Researcher: The target is a GCN5-related N-acetyltransferase from Sulfolobales, or possibly one domain of it: MLIRKAEPKDIDSVADMFERMYTLNSEFDPLLQVHDEISERLKRSLVEDLKSEDSLVAVAEDGGKVIGAVRVRLERREYYIPEKMAVIEEIYVMPGYRREGVGEKLVDFVISELSKKGARSIMARFPAKNIIAESFYRKRGFREIHYEFIKRI

The starting design is a 63-residue minibinder: RKYRLDHIEELVNLFLDYFGDEEDPAIEETAEEAIALVEEDPDNFFAAFNLLADFIQERERQQ

The two are predicted to dock like this:
């Protein structure tokens, strides 16, 4: 199994994986419903992000097949230091790769790449009700830094 | 084919990654039970999710 930066040839596989992730997220709250154009929007943003210094896309590859993907983007925080903060926007691992630590390896890879660029921290974002994802990140040393609460009006 | 089967498989990936290489048979049995619940009926998705989540939370109380 190989973890590497994504290439243009990976875009369709990565977009499919991220659509699956957002569809899973929609199970956790009605305000996480996926957009009708999600597939095209993902592909467009991935094309742009492969060329951007403010993003990092990586894939896990096994036997020439992409089996997992992660995207990190820099978020601007106008009133805090650092003003740019890395955020794991998407991470997904295909079914059938249990106990191979693919998700852990993807996170380790993006942390390593960001550390080479001087980053000292990284954030992850996931649905509040997905406590399995919460446990995964906490075990890897992540902790809460902000809360976003929602109220229907 | 159901999107919920793919979803529970992804949650099982995270669940197993949480335990790493810990070799308690209950870990694998819980993961297989969660998948079987959704294979039987996609409407069991949240029962399967809670099975995984409750297992983690109980182990965290023991630490």
């Amino acid at each position: 199994m190989l973890i590497r930066k994504a290439e243009p040839k990976d875009i369709d596989s990565v977009a499919d994986m991220f659509e699956r992730m957002y569809t899973l997220n929609s199970e956790f709250d009605p305000l996480l419903q996926v957009h009708d154009e999600i597939s095209e929007r993902l592909k467009r943003s991935l094309v742009e992000d492969l060329k951007s210094e403010d993003s990092l896309v990586a894939v896990a590859e096994d036997g020439g097949k992409v089996i997992g993907a992660v995207r990190v983007r820099l978020e601007r925080r106008e009133y805090y230091i650092p003003e740019k903060m890395a955020v794991i926007e998407e991470i997904y691992v295909m079914p059938g790769y249990r106990r191979e630590g693919v998700g852990e390896k993807l996170v380790d890879f993006v942390i390593s790449e960001l550390s080479k660029k001087g980053a000292r921290s990284i954030m992850a974002r996931f649905p509040a009700k997905n406590i399995i994802a919460e446990s995964f990140y906490r075990k890897r040393g992540f902790r809460e830094i902000h809360y976003e609460f929602i109220k229907r009006i | 084919r159901k999107y919920r089967l793919d979803h529970i498989e992804e949650l099982v990936n995270l669940f197993l990654d949480y335990f790493g290489d810990e070799e308690d048979p209950a870990i694998e049995e819980t993961a297989e039970e969660a998948i079987a619940l959704v294979e039987e009926d996609p409407d069991n998705f949240f029962a399967a999710f809670n099975l995984l989540a409750d297992f983690i939370q109980e182990r965290e109380r023991q630490q």

How does it sit?

Modeller: The structures and binding effects here are all computed, and none has been tested by experiment. The binder's first helix runs past the target's helical L24 and the strand carrying Y92, reaching the R98–R99 loop and F136. Its third helix lies against the target's E27, F28 and N130–I132, while the second meets R99.

Researcher: Call the best design so far the parent, and make each mutant from it. With H7->N, would you predict a stronger or weaker binder?

Modeller: Stronger, so this becomes the parent. In the first helix, histidine rests on the target's T23 and L24 and hydrogen-bonds to the L24 backbone. Asparagine stays against L24 but bonds to Y92 instead, while the binder's Y3 takes up contact with T23. The compact amide may simply fit this polar partner better.

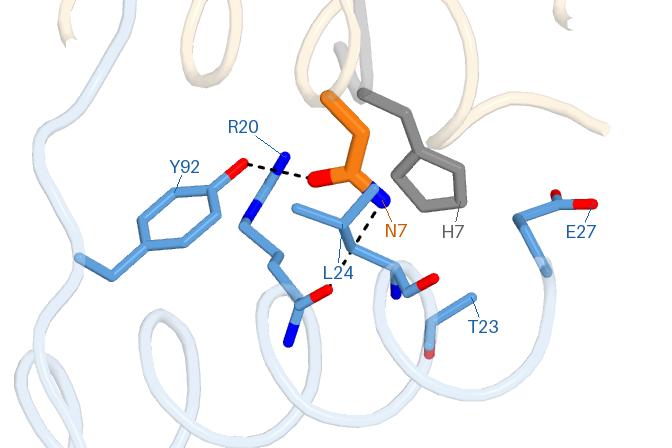
H7->N beside the target's L24 and Y92, with the old side chain gray, the new one orange and target residues blue. The close-ups each come from a single predicted structure, whose polar contacts are dashed; the text follows the consensus of the predictions, so the two can differ.

Researcher: What's the likely effect of F49->A?

Modeller: Likely a loss in binding. This third-helix ring lies against the target's F28, N130 and I132, whereas alanine only grazes I132. The binder's L11 picks up F28, but that apparently cannot replace the ring's broad nonpolar surface.

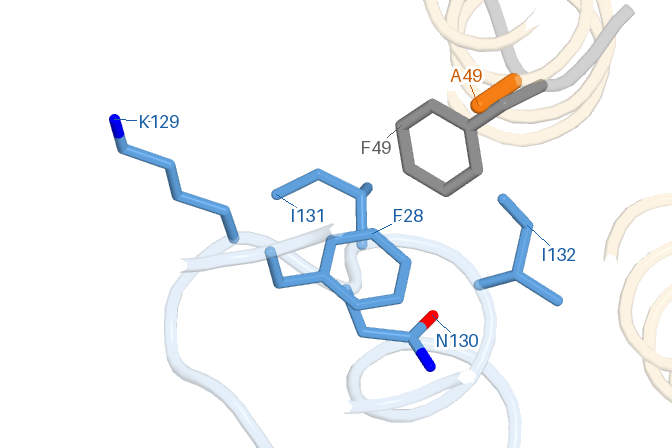
F49->A with the target's F28, N130 and I132.

Researcher: Describe the change in predicted affinity from E28->G.

Modeller: Predicted affinity holds steady. In this parent, the second-helix glutamate only brushes the target's R99, as does glycine. The binder's G20 loses its backbone hydrogen bond to R99, at no evident cost.

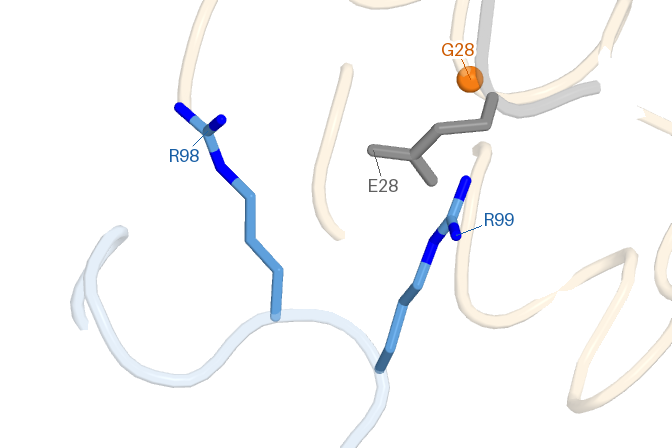
E28->G near the target's R98 and R99.

Researcher: Estimate whether F45->Y improves, impairs or maintains binding.

Modeller: Likely maintains it. Either ring, on the third helix, leans on the target's E27, and the added hydroxyl finds no hydrogen bond across the interface. A new contact between the binder's I35 and the target's R98 makes no clear difference.

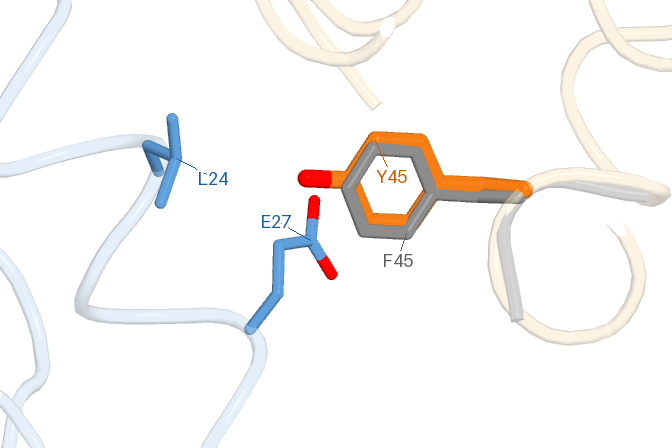
F45->Y with the target's L24 and E27.

Researcher: True or false: relative to the parent, E9->R would favor binding.

Modeller: False; binding is predicted to be unaffected. Both side chains reach from the first helix to the target's P95, so their aliphatic stems probably matter more than their charges. The binder's I56 comes away from the target's S135 with no apparent penalty.

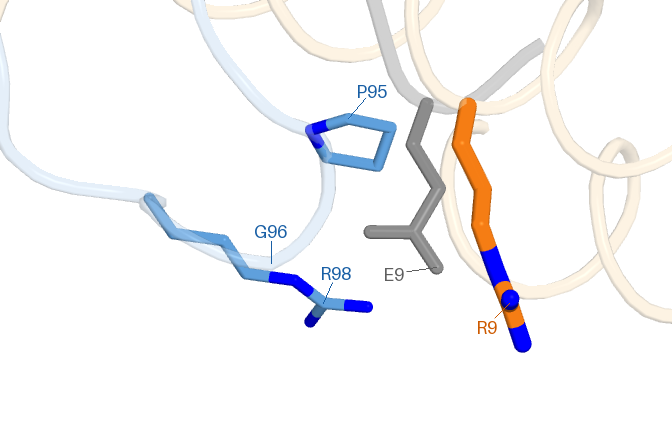
E9->R near the target's P95, G96 and R98.

Researcher: Would I27->V be a gain or a loss?

Modeller: Neither one, by the prediction. Isoleucine and valine both just skim the target's R99 from the second helix, so trimming one carbon removes little.

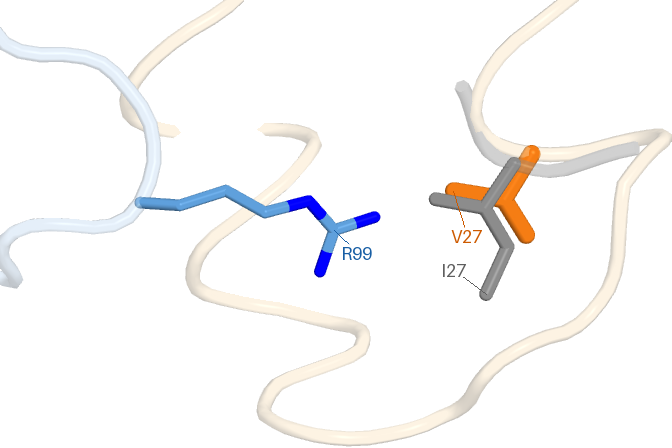
I27->V near the target's R99.

Researcher: With V12->Y, would you expect a stronger or weaker binder?

Modeller: Weaker, in the model. The first-helix valine hardly reaches the target's R98, while tyrosine both lies against it and hydrogen-bonds to it. Those added contacts don't explain the loss.

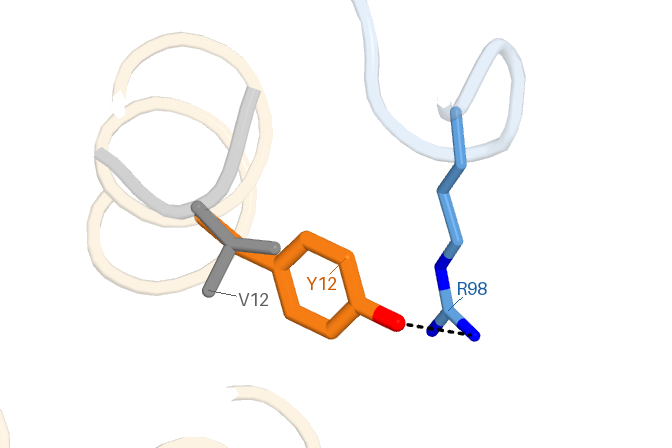
V12->Y beside the target's R98.

Researcher: What's the likely effect of I35->Q?

Modeller: Likely no real change. On the second helix, glutamine turns a glancing contact with the target's R98 into a hydrogen bond. Water may serve that arginine about as well as the amide does.

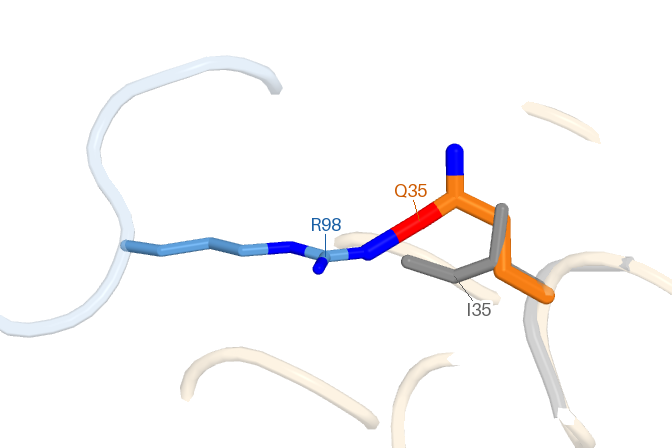
I35->Q beside the target's R98.

Researcher: How does predicted affinity change with L11->F?

Modeller: Predicted affinity falls sharply. Leucine, in the first helix, nestles against the target's L24 and I132. Phenylalanine keeps both and adds F28 and N130, and the binder's F46 also meets F28. But farther along, the binder's L14, D17 and I56 lose the target's A133, F136 and S135, respectively. The larger ring may be levering the binder off that target helix.

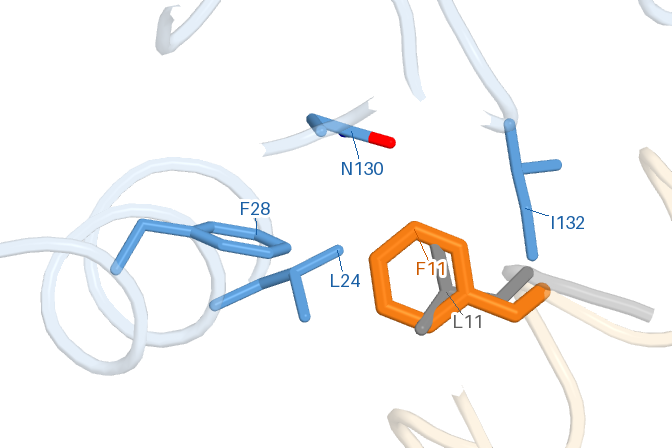
L11->F among the target's L24, F28, N130 and I132.

Researcher: Estimate whether N7->F improves, impairs or maintains binding.

Modeller: Likely impairs it, and badly. The ring spreads over the target's T23, L24 and E27 but cannot make asparagine's hydrogen bond to Y92. The binder's Y3 also loses T23, and its L11 loses L24. This suggests that the bulk both removes a polar link and displaces its neighbors.

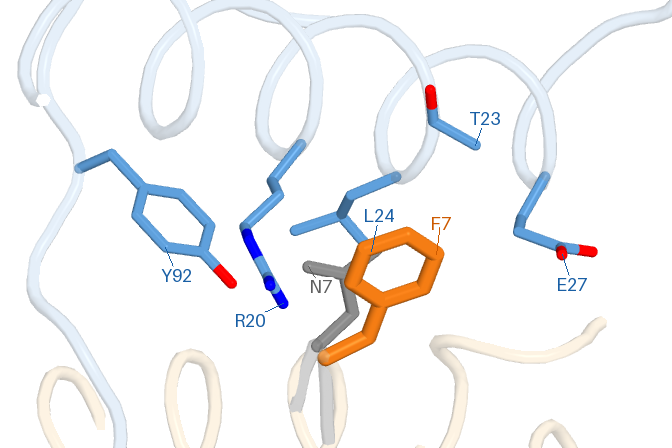
N7->F with the target's T23, L24, E27 and Y92.

Researcher: True or false: D6->E would favor binding.

Modeller: False; the modelled binding is about the same. Either acid, early in the first helix, forms a salt bridge with the target's R20 and touches P95. A flexible arginine can presumably accommodate the extra length.

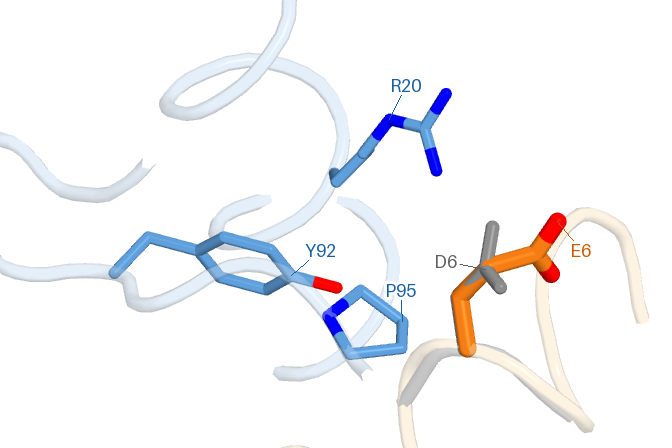
D6->E with the target's R20, Y92 and P95.

Researcher: Would N7->V be a gain or a loss?

Modeller: A large predicted loss. The mutant has no reliable modelled placement, so its contacts can't be read. Valine is near asparagine in size, yet it branches close to the backbone and cannot hydrogen-bond to the target's Y92. Taken with phenylalanine, this suggests that the position needs polarity, and smallness alone won't do.

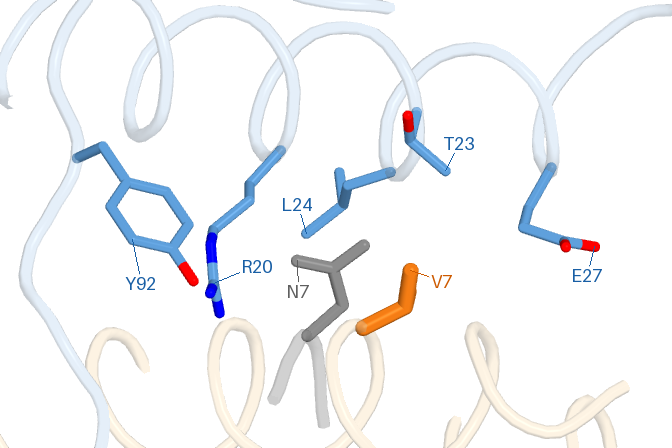
N7->V near the target's R20, L24 and Y92.

Researcher: With L14->H, would you predict a stronger or weaker binder?

Modeller: Neither; it is predicted to be comparable to the parent. Leucine reaches from the first helix to the target's A133 and F136, and histidine keeps only F136, while the binder's I35 gains contact with the target's R98. The imidazole may cover F136 well enough to stand in.

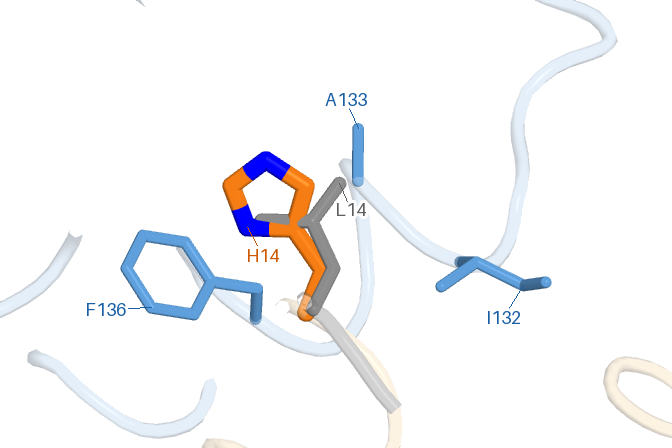
L14->H with the target's I132, A133 and F136.

Researcher: What's the likely effect of E28->P?

Modeller: Likely a large loss in binding, with no trustworthy arrangement of the complex. The glutamate scarcely meets the target's R99 and glycine is tolerated here, so the missing side chain is an unlikely cause. Proline lacks a backbone NH and restricts the chain, which may distort the binder's second helix.

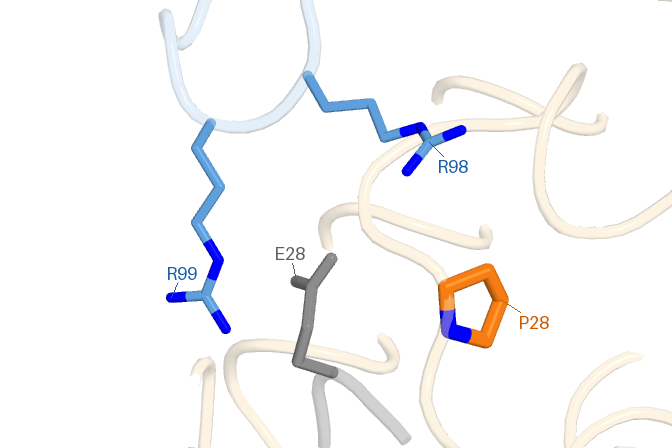
E28->P laid onto the parent's pose, near the target's R98 and R99.

Researcher: Describe the change in predicted affinity from F46->R.

Modeller: Predicted affinity rises, and this mutant is the new parent. The third-helix phenylalanine rests against the target's E27, whereas arginine hydrogen-bonds to that residue's backbone. A positive hydrogen-bond donor plausibly suits this acidic spot better than a nonpolar ring, though no salt bridge appears.

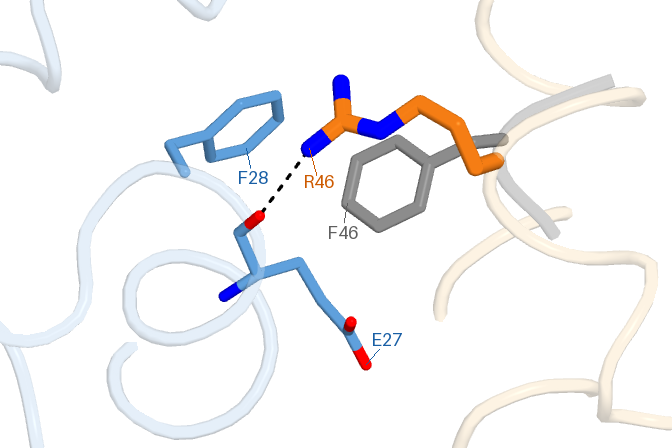
F46->R with the target's E27 and F28.

Researcher: Estimate whether E10->F improves, impairs or maintains binding.

Modeller: Likely improves it, so the swap is carried forward. The first-helix glutamate lies against the target's Y92 and hydrogen-bonds to the V93 backbone. Phenylalanine gives up that bond and settles among L24, I91, Y92 and V93. Burying a ring in this largely hydrophobic hollow probably pays better than holding a charge there.

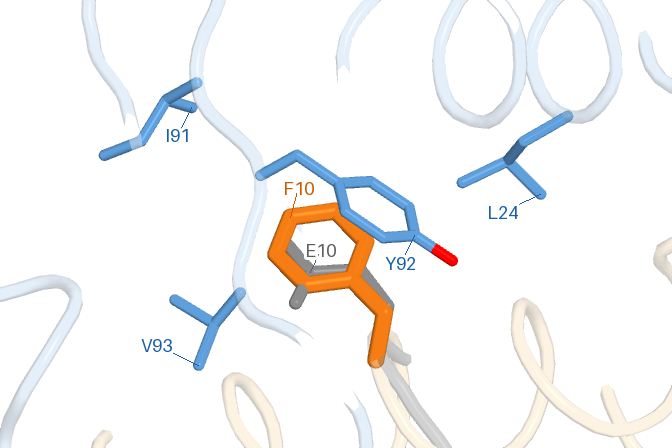
E10->F among the target's L24, I91, Y92 and V93.

Researcher: True or false: F49->Y would favor binding.

Modeller: False; predicted binding stays level. Tyrosine keeps the target's F28 and I132, trading contact with N130 for hydrogen bonds to the backbone of K129 and I131. Those may only repay the cost of taking the hydroxyl out of water. Set against alanine, the ring seems to be what counts.

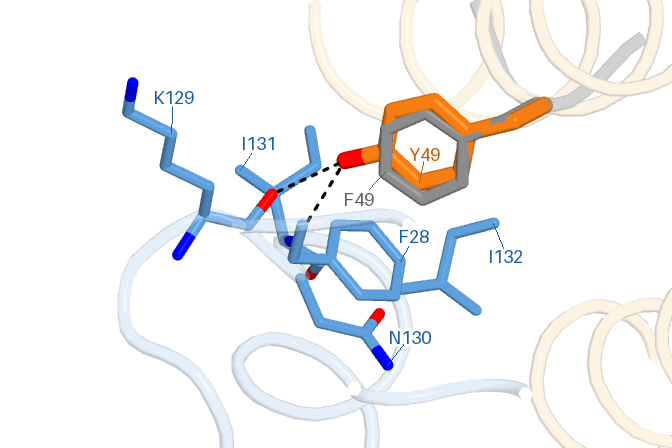
F49->Y with the target's F28, K129, I131 and I132.

Researcher: Would N13->D be a gain or a loss?

Modeller: Neither one is predicted. In this parent, the first-helix asparagine only skirts the target's V93, Y97 and R98. Aspartate does the same and brushes R99 too, but forms no salt bridge with either arginine.

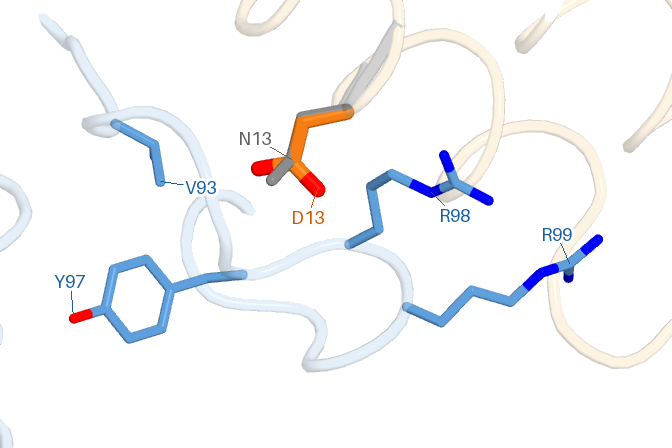
N13->D near the target's V93, Y97, R98 and R99.

Researcher: Which design comes out best overall?

Modeller: The one carrying H7->N/E10->F/F46->R. It is predicted to bind far better than the starting design, with a confidently modelled interface.

Its sequence is: RKYRLDNIEFLVNLFLDYFGDEEDPAIEETAEEAIALVEEDPDNFRAAFNLLADFIQERERQQ

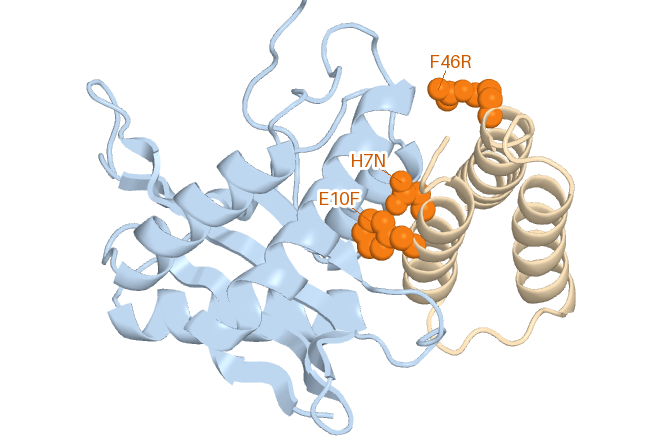
The whole final complex, with the target pale blue, the binder pale orange and the side chains that differ from the start as orange spheres.

Researcher: So what does this target want from a binder?

Modeller: The predictions favor hydrophobic side chains matched to the available space. That means phenylalanine at binder position 10 for the target's L24 and I91–V93, leucine at 11 against L24 and I132, and an aromatic ring at 49 against F28 and I132. Alongside these, they favor a compact polar asparagine at 7 for the target's Y92, and arginine at 46 for the E27 backbone. Either acid at 6 maintains the salt bridge with the target's R20.

Binder positions 9, 13, 14, 27, 35 and 45 tolerate the swaps tried, and new hydrogen bonds to the target's R98 bring no predicted benefit. The models argue against phenylalanine or valine at binder position 7, phenylalanine at 11, tyrosine at 12, proline at 28, and cutting the ring at 49 back to alanine.